# Side-Chain Variants of a Minibinder against the SCP2 Domain-Containing Protein from Cercospora

The target was the SCP2 domain-containing protein from Cercospora. All structures and binding outcomes described here were computed, not measured.

Target sequence: MGNLASDNSSTRVFDNIRQTIIDNQDTSQKAIKEIGGIFAFELAGDEGGVWHVDLKESGTVNEGFAPQGKAYDVLFQLEVSDFEQPIDETEGVSNELSSSGRMTVSGKTELAAHLEKVFELGRDMPNFGTL

Starting binder sequence: GYVKDFKAAVKASGGDAKEAIKYYKKLFKKYPGIESSLSDKEILKIFKELGLSKDQAKLHYFLVRYLIALKKNPKKAKRYKSYYENILKKIKAQ

A model of the two together, with the target as the first chain:
Amino acid sequence: MGNLASDNSSTRVFDNIRQTIIDNQDTSQKAIKEIGGIFAFELAGDEGGVWHVDLKESGTVNEGFAPQGKAYDVLFQLEVSDFEQPIDETEGVSNELSSSGRMTVSGKTELAAHLEKVFELGRDMPNFGTL
Amino acid sequence: GYVKDFKAAVKASGGDAKEAIKYYKKLFKKYPGIESSLSDKEILKIFKELGLSKDQAKLHYFLVRYLIALKKNPKKAKRYKSYYENILKKIKAQ
């Protein structure tokens, strides 16, 4: 079950990532092996918040910068509106956000190359743009 | 195989959500377990081969995922239902 604000886009995306990991153990293990990092998201705006995706060990998704006793490996800072819309509809969104200055990436910035894979875990739909 | 029958179901529905649901339910009954083997990549490949417009591809994708989610994830099913209803409104307004 989603939280009380089931149509809140940031909560929805992180709920989707969590559920994808739970439903697809092979997919989550491949992501951990391939990516190996704790991804933190600081979303600015009235509906914003801080969330993390642990693709290093636990495969967990929760509020905060990292699981208790751990530190994030890479931090993405952006507006919640930029986070929600691109994740649902577009491939290559991480490159566009980074190059436009709308997203700040800090920490182990080489992990940003995997951001699109993290977005894919949270999508309700694939990219229909090339049909 | 199921790919041929999947293509037939899309063609037979003619863009009508009620008909598509009927045909997809028959497809899932005929091929138990297809829900776990249908990837987004495979679905989109089929839709591309059929020449569906972007809006038609969205409609059929959301209908398929709605029916699959009904068994496993009621919250996701509710979201997919909202998505296909919104696409239907867009298509019917054209």

## K54Q and N73R

Following the joint swap of K54Q and N73R, predicted binding to the target was reduced relative to the starting design, which served as the first reference. In that reference, binder K54, on helix 4, lay against target F128 and G129, while N73, in the loop before helix 5, only grazed target Q19. The variant gave no reliable placement, so its contacts could not be read. Glutamine is shorter than lysine and may have covered F128 less well, but the two swaps were not separated. The starting design remained the reference.

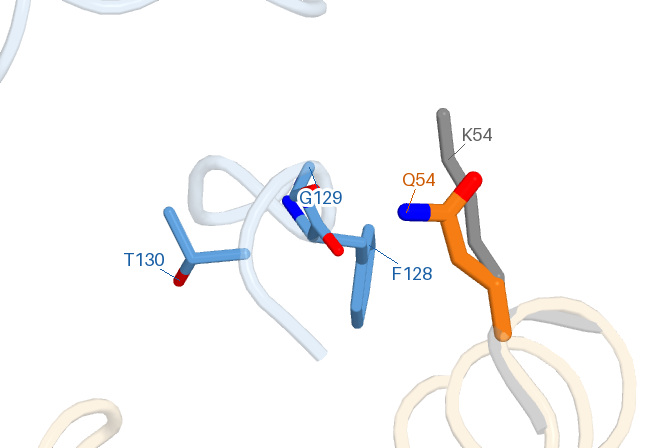
Close-up of K54Q on the earlier pose, with the old side chain in gray, the new one in orange and target residues F128, G129 and T130 in blue. In every panel, a dashed line is a polar contact in that particular model; the description keeps to bonds found in a majority of the models.

## K45R and I87M

Carrying K45R and I87M, the binder was predicted to form a stronger interaction with the target than the reference did. R45, on helix 3, had no steady target contact, and neither had the lysine before it. On helix 5, I87 had touched nothing consistently, whereas M87 rested against target D23. The binder also shifted: L44 and K54 now met target L131 and K58 met D23, while L44 lost P126, K54 lost F128 and Y61 lost M125. Methionine's longer side chain may have helped it reach D23, though the gain belongs to the pair. Both swaps were carried forward in the new reference.

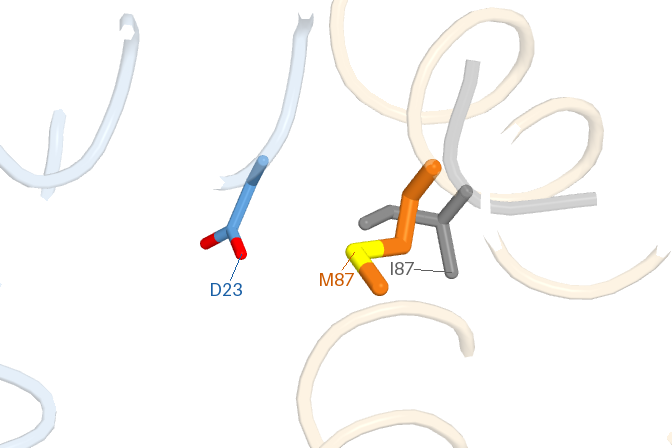
Close-up of I87M, with the old binder laid onto the new pose and target residue D23 shown.

## K76Y

Once K76Y was in the sequence, computed affinity was far lower. K76, on helix 5, had formed a salt bridge with target D124 and packed against it. Tyrosine carries no positive charge to replace that pairing, which probably contributed to the loss. The model found no dependable pose for the variant, so any new contacts of Y76 remain unknown. The reference kept K76.

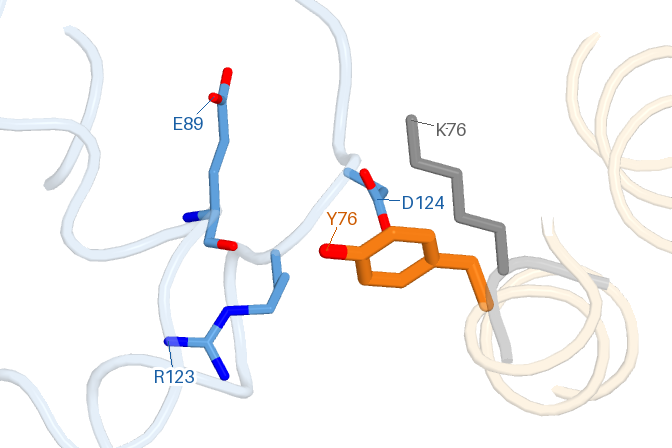
Close-up of K76Y on the earlier pose, with target residues E89, R123 and D124.

## M87Q

Following M87Q, predicted binding to the target was reduced. M87 had rested on target D23 from helix 5; Q87 made no lasting contact. The binder moved as well. L44 regained P126, K54 regained F128 and Y61 regained M125, but L44, K54 and A57 all lost L131. Glutamine is close to methionine in length but more polar, so the loss plausibly reflects a preference for a less polar side chain here. M87 stayed in the reference.

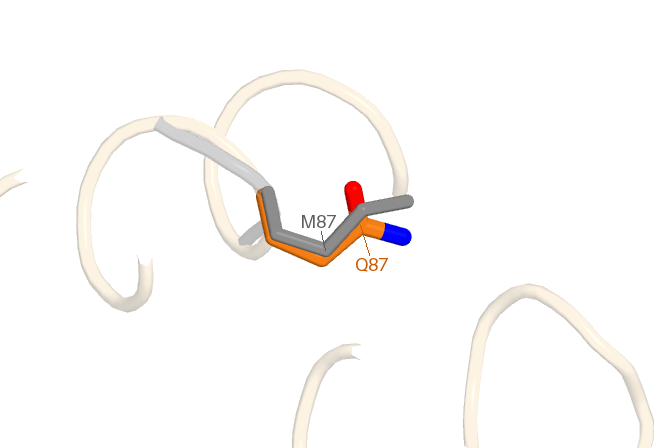
Close-up of M87Q, with the old binder laid onto the new pose and no target residue near enough to be drawn.

## K58M

Carrying K58M, the binder was predicted to form a weaker interaction with the target than the reference did. On helix 4, K58 had served two target residues, packing on F128 and D23 while forming a salt bridge with the latter. M58 kept the F128 contact but lost D23, as expected for a side chain without charge. The pose also shifted, with L44, K54 and A57 leaving L131, while L44 gained P126, K54 gained F128 and Y61 gained M125. The missing salt bridge is a likely part of the explanation. K58 was retained.

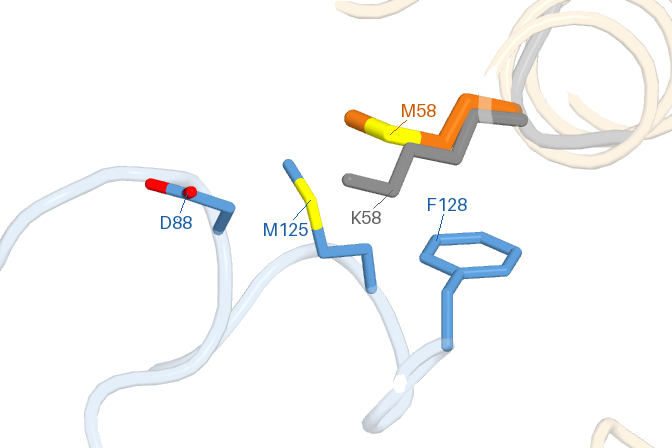
Close-up of K58M, with the old binder laid onto the new pose and target residues D88, M125 and F128.

## D40N

Once D40N was in the sequence, computed affinity was far lower. D40, on helix 3, had packed against target P126. Asparagine is almost the same size as aspartate but lacks its negative charge, so bulk alone is unlikely to account for the result. No trustworthy pose emerged for the variant, and the recorded contact with uncharged P126 does not show why the charge would matter. The reference kept D40.

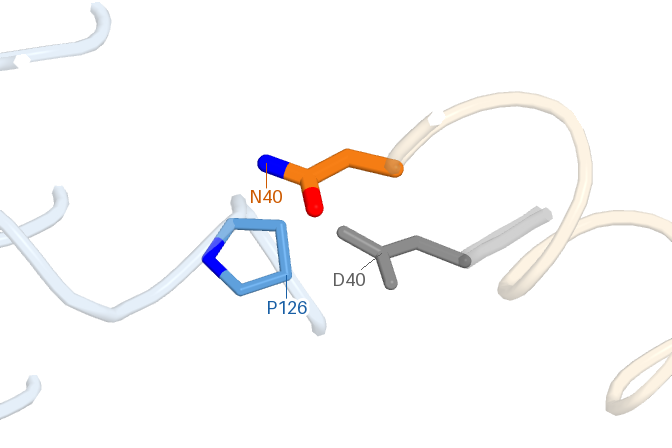
Close-up of D40N beside target residue P126.

## L44I

Following L44I, predicted binding to the target was reduced. L44, on helix 3, had sat against target F128 and L131. I44 still met F128 but exchanged L131 for P126, and the whole pose differed. Leucine and isoleucine are equally greasy and similar in size, so the difference probably lies in shape: isoleucine branches closer to the backbone. L44 was kept.

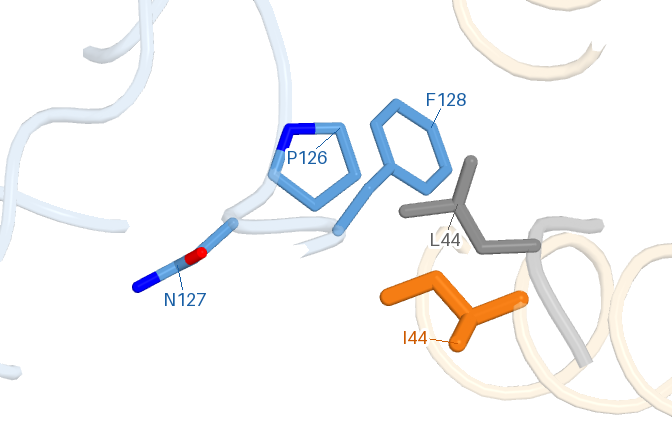
Close-up of L44I, with the old binder laid onto the new pose and target residues P126, N127 and F128.

## K90I

Carrying K90I, the binder was predicted to form a weaker interaction with the target than the reference did. Near the end of helix 5, K90 had packed on target D23 and formed a salt bridge with it. I90 found no steady partner. Elsewhere, R79 lost its salt bridge with target E120, and N86 lost a hydrogen bond to target N24. An uncharged side chain cannot replace lysine's attraction to an aspartate, which offers a reasonable explanation. K90 stayed in place.

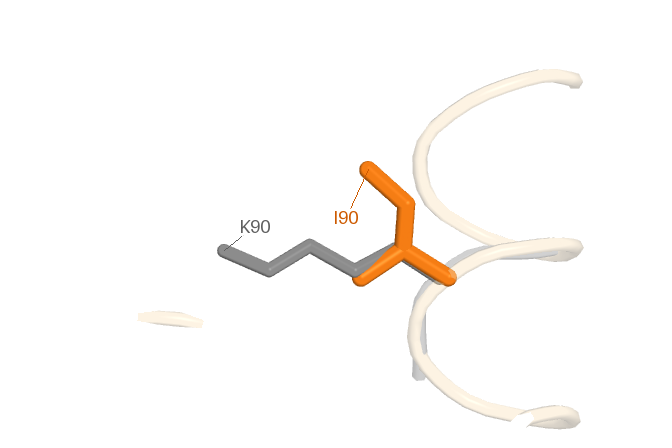
Close-up of K90I, with the old binder laid onto the new pose and no target residue near enough to be drawn.

## Y83F

Once Y83F was in the sequence, computed affinity was higher. Y83, on helix 5, had hydrogen-bonded to the backbone of target R123 and packed on M125. F83, lacking the hydroxyl, gave up that bond but packed on T20, D23, N24 and M125. Around it, R79 gained hydrogen bonds to the backbone of L121 and R123, and S82 gained one to N24. There were costs: K75 lost a salt bridge with E91, R79 lost one with E120, and K76 no longer packed on D124. The broader contact of the less polar ring probably outweighed the lost bond. F83 joined the reference.

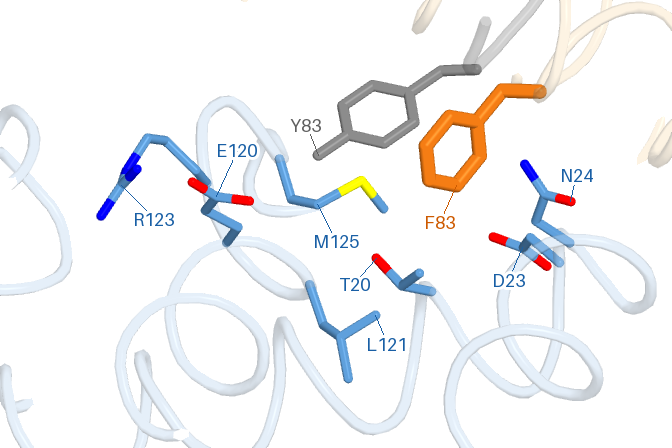
Close-up of Y83F, with target residues T20, D23, N24, E120, L121, R123 and M125.

## S82E

Following S82E, predicted binding to the target was greatly reduced. S82, next to F83 on helix 5, had hydrogen-bonded to target N24; E82 only brushed that residue. F83 lost its contact with D23, and N86 lost its hydrogen bonds to both the side chain and the backbone of D26. A new salt bridge between R79 and D124, and packing of Y80 on D124, did not make up the difference. Glutamate is larger than serine and negatively charged, a poor match for a surface that includes D23 and D26. S82 was retained.

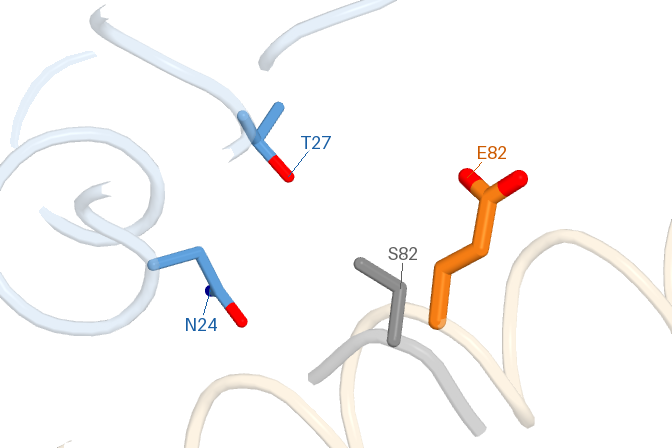
Close-up of S82E, with target residues N24 and T27.

## K48I

Carrying K48I, the binder was predicted to form a far weaker interaction with the target than the reference did. K48, on helix 3, had combined packing on target L131 with a hydrogen bond to the backbone of T130. Isoleucine could still offer a greasy surface, but its side chain cannot hydrogen-bond, and that may be what was missed. The variant had no dependable pose from which to check. K48 remained.

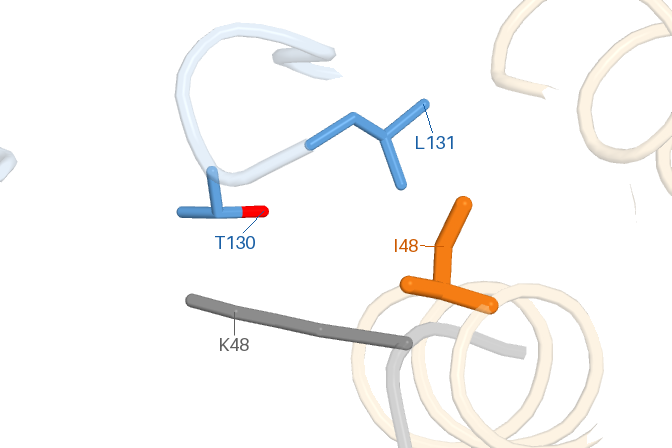
Close-up of K48I, with target residues T130 and L131.

## K54L

Once K54L was in the sequence, computed affinity was higher. On helix 4, both the old lysine and the new leucine packed on target L131, so the list of contacts at this position did not change. Nearby, A57 lost its own contact with L131. Leucine is uncharged and hydrophobic, probably a more natural partner for another leucine than lysine is. L54 was carried forward.

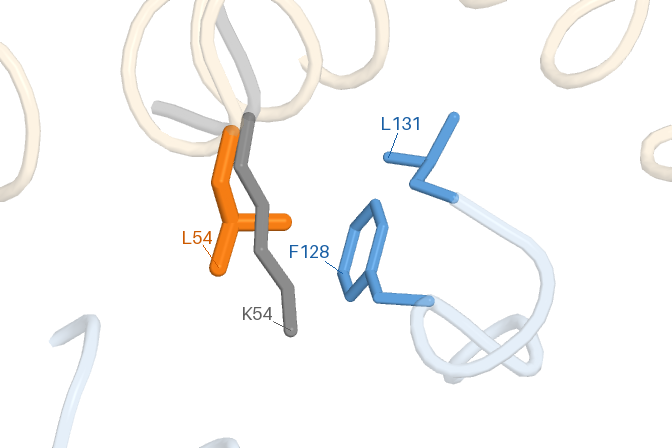
Close-up of K54L, with target residues F128 and L131.

## N86W

Following N86W, predicted binding to the target was greatly reduced. N86, on helix 5, had packed on target N24 and D26 while hydrogen-bonding to both side chains and to the backbone of D26. W86 touched more residues, namely D23, N24, Q25 and D26, but made none of those hydrogen bonds. K76 gained packing on D124, and K48 lost its bond to the backbone of T130. The larger contact area apparently did not compensate for the lost polar pairing. N86 was kept.

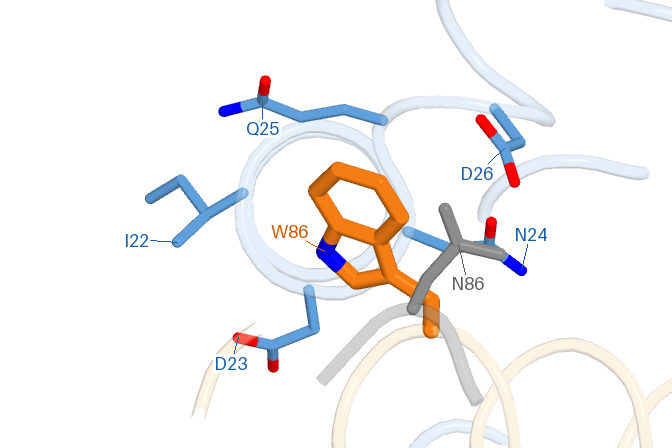
Close-up of N86W, with target residues I22, D23, N24, Q25 and D26.

## F47L

Carrying F47L, the binder was predicted to form a stronger interaction with the target than the reference did. F47, on helix 3, had no steady target contact, and L47 did little more than graze L131. A57 regained its packing on L131, while binder D55 came close to target D23, a pairing of like charges that should not help. These modest changes do not fully explain the gain. L47 entered the reference.

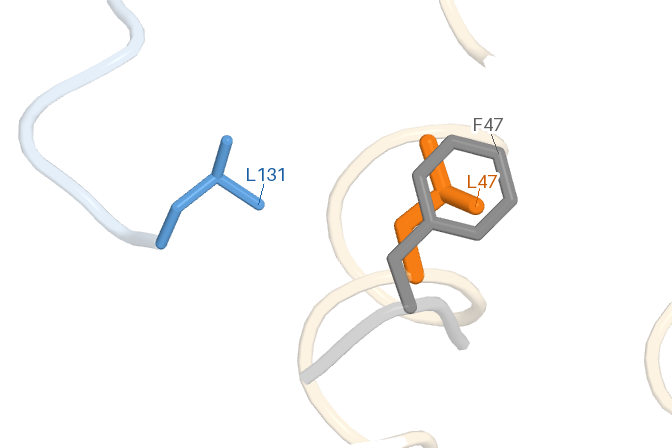
Close-up of F47L, with target residue L131.

## F83Y

Once F83Y was in the sequence, computed affinity was far lower. This swap restored the original tyrosine in the improved background. Y83 again hydrogen-bonded to the backbone of target R123 and packed on M125, but lost T20, D23 and N24. R79 lost its bonds to the backbone of L121 and R123 and came near R123, a like charge; S82 lost its bond to N24. K75 regained its salt bridge with E91, and K76 its packing on D124. As before, the added hydroxyl seems to have cost more contact than it returned. F83 stayed.

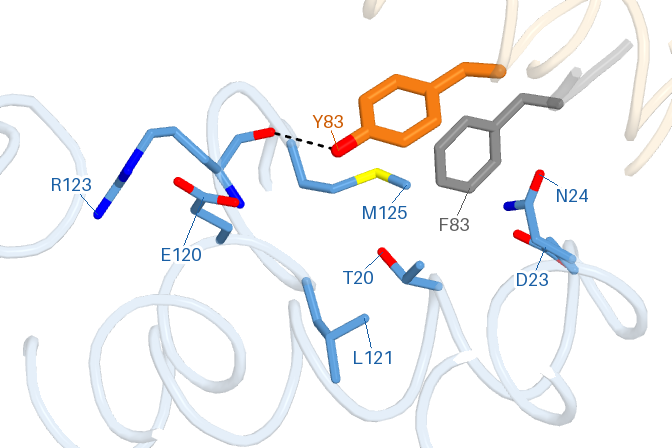
Close-up of F83Y, with target residues T20, D23, N24, E120, L121, R123 and M125.

## M87L

Following M87L, predicted binding to the target was essentially unaltered. On helix 5, L87 packed on target D23 just as M87 had. Both side chains are hydrophobic and of moderate size, which likely explains why they were interchangeable. The reference kept M87.

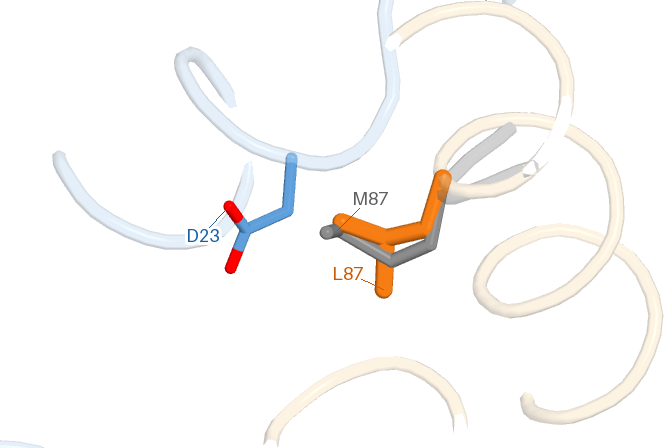
Close-up of M87L, with target residue D23.

## K41Q

Carrying K41Q, the binder was predicted to form an interaction with the target that matched the reference. Neither K41, on helix 3, nor Q41 held a steady target contact, so removing the positive charge had little to disturb. K41 was left in place.

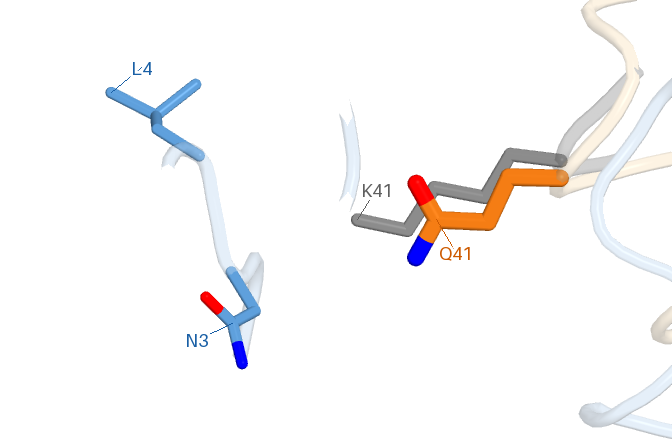
Close-up of K41Q, with target residues N3 and L4.

## F83L and M87I

Once F83L and M87I were both in the sequence, computed affinity was far lower. F83 had packed on target T20, D23, N24 and M125, and M87 on D23, both from helix 5. No reliable pose was found for the variant. Leucine lacks the aromatic ring that made F83's broad contact, a possible cause, but the swaps were not tested apart. The reference was unchanged.

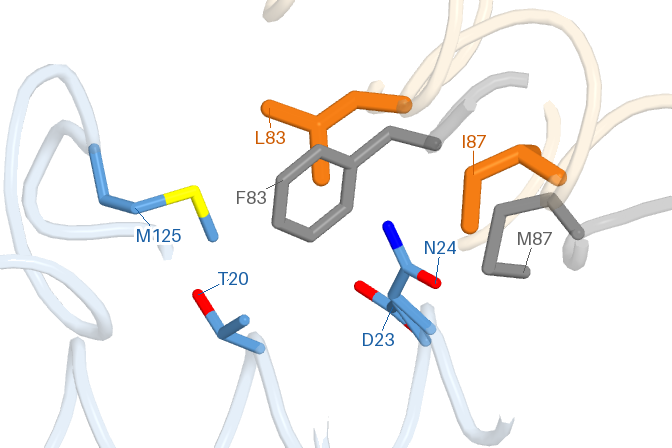
Close-up of F83L and M87I, with target residues T20, D23, N24 and M125.

## The final design

The last reference was the best design overall, predicted to bind far better than the starting one. It carried K45R, F47L, K54L, Y83F and I87M.

Final binder sequence: GYVKDFKAAVKASGGDAKEAIKYYKKLFKKYPGIESSLSDKEILRILKELGLSLDQAKLHYFLVRYLIALKKNPKKAKRYKSFYENMLKKIKAQ

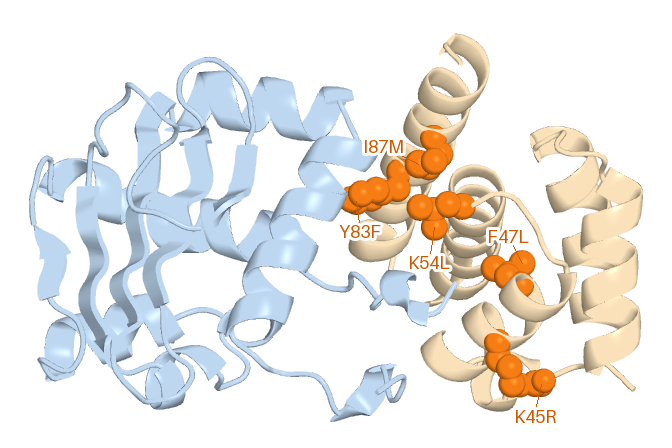
The whole final complex, with the target in pale blue, the binder in pale orange and the side chains that differ from the start as orange spheres.

## What this target wants from a binder

The predictions favor a binder whose helix 5 reads the target's acidic and polar stretch from D23 to D26. Position 83 wants a phenylalanine: tyrosine was worse in both tests, and leucine failed alongside a second swap. Position 82 suits a small serine, and 86 an asparagine that can hydrogen-bond. Lysines at 58 and 90 pair with D23, and a lysine at 76 pairs with D124; uncharged replacements were worse at all three. At 87, methionine or leucine served equally well and glutamine did not, while isoleucine was only ever compared in combination with other changes.

Helices 3 and 4 meet the greasy end of the target, around P126, F128 and L131. Leucine is favored at 44 and 54, and lysine at 48, where it both packs and hydrogen-bonds. Aspartate is favored at 40 and leucine over phenylalanine at 47, for reasons the contacts leave open.

The predictions advise against removing positive charge opposite D23 or D124, adding negative charge at 82, or trading hydrogen bonds for bulk at 86. Position 41, away from the interface, appears free to vary.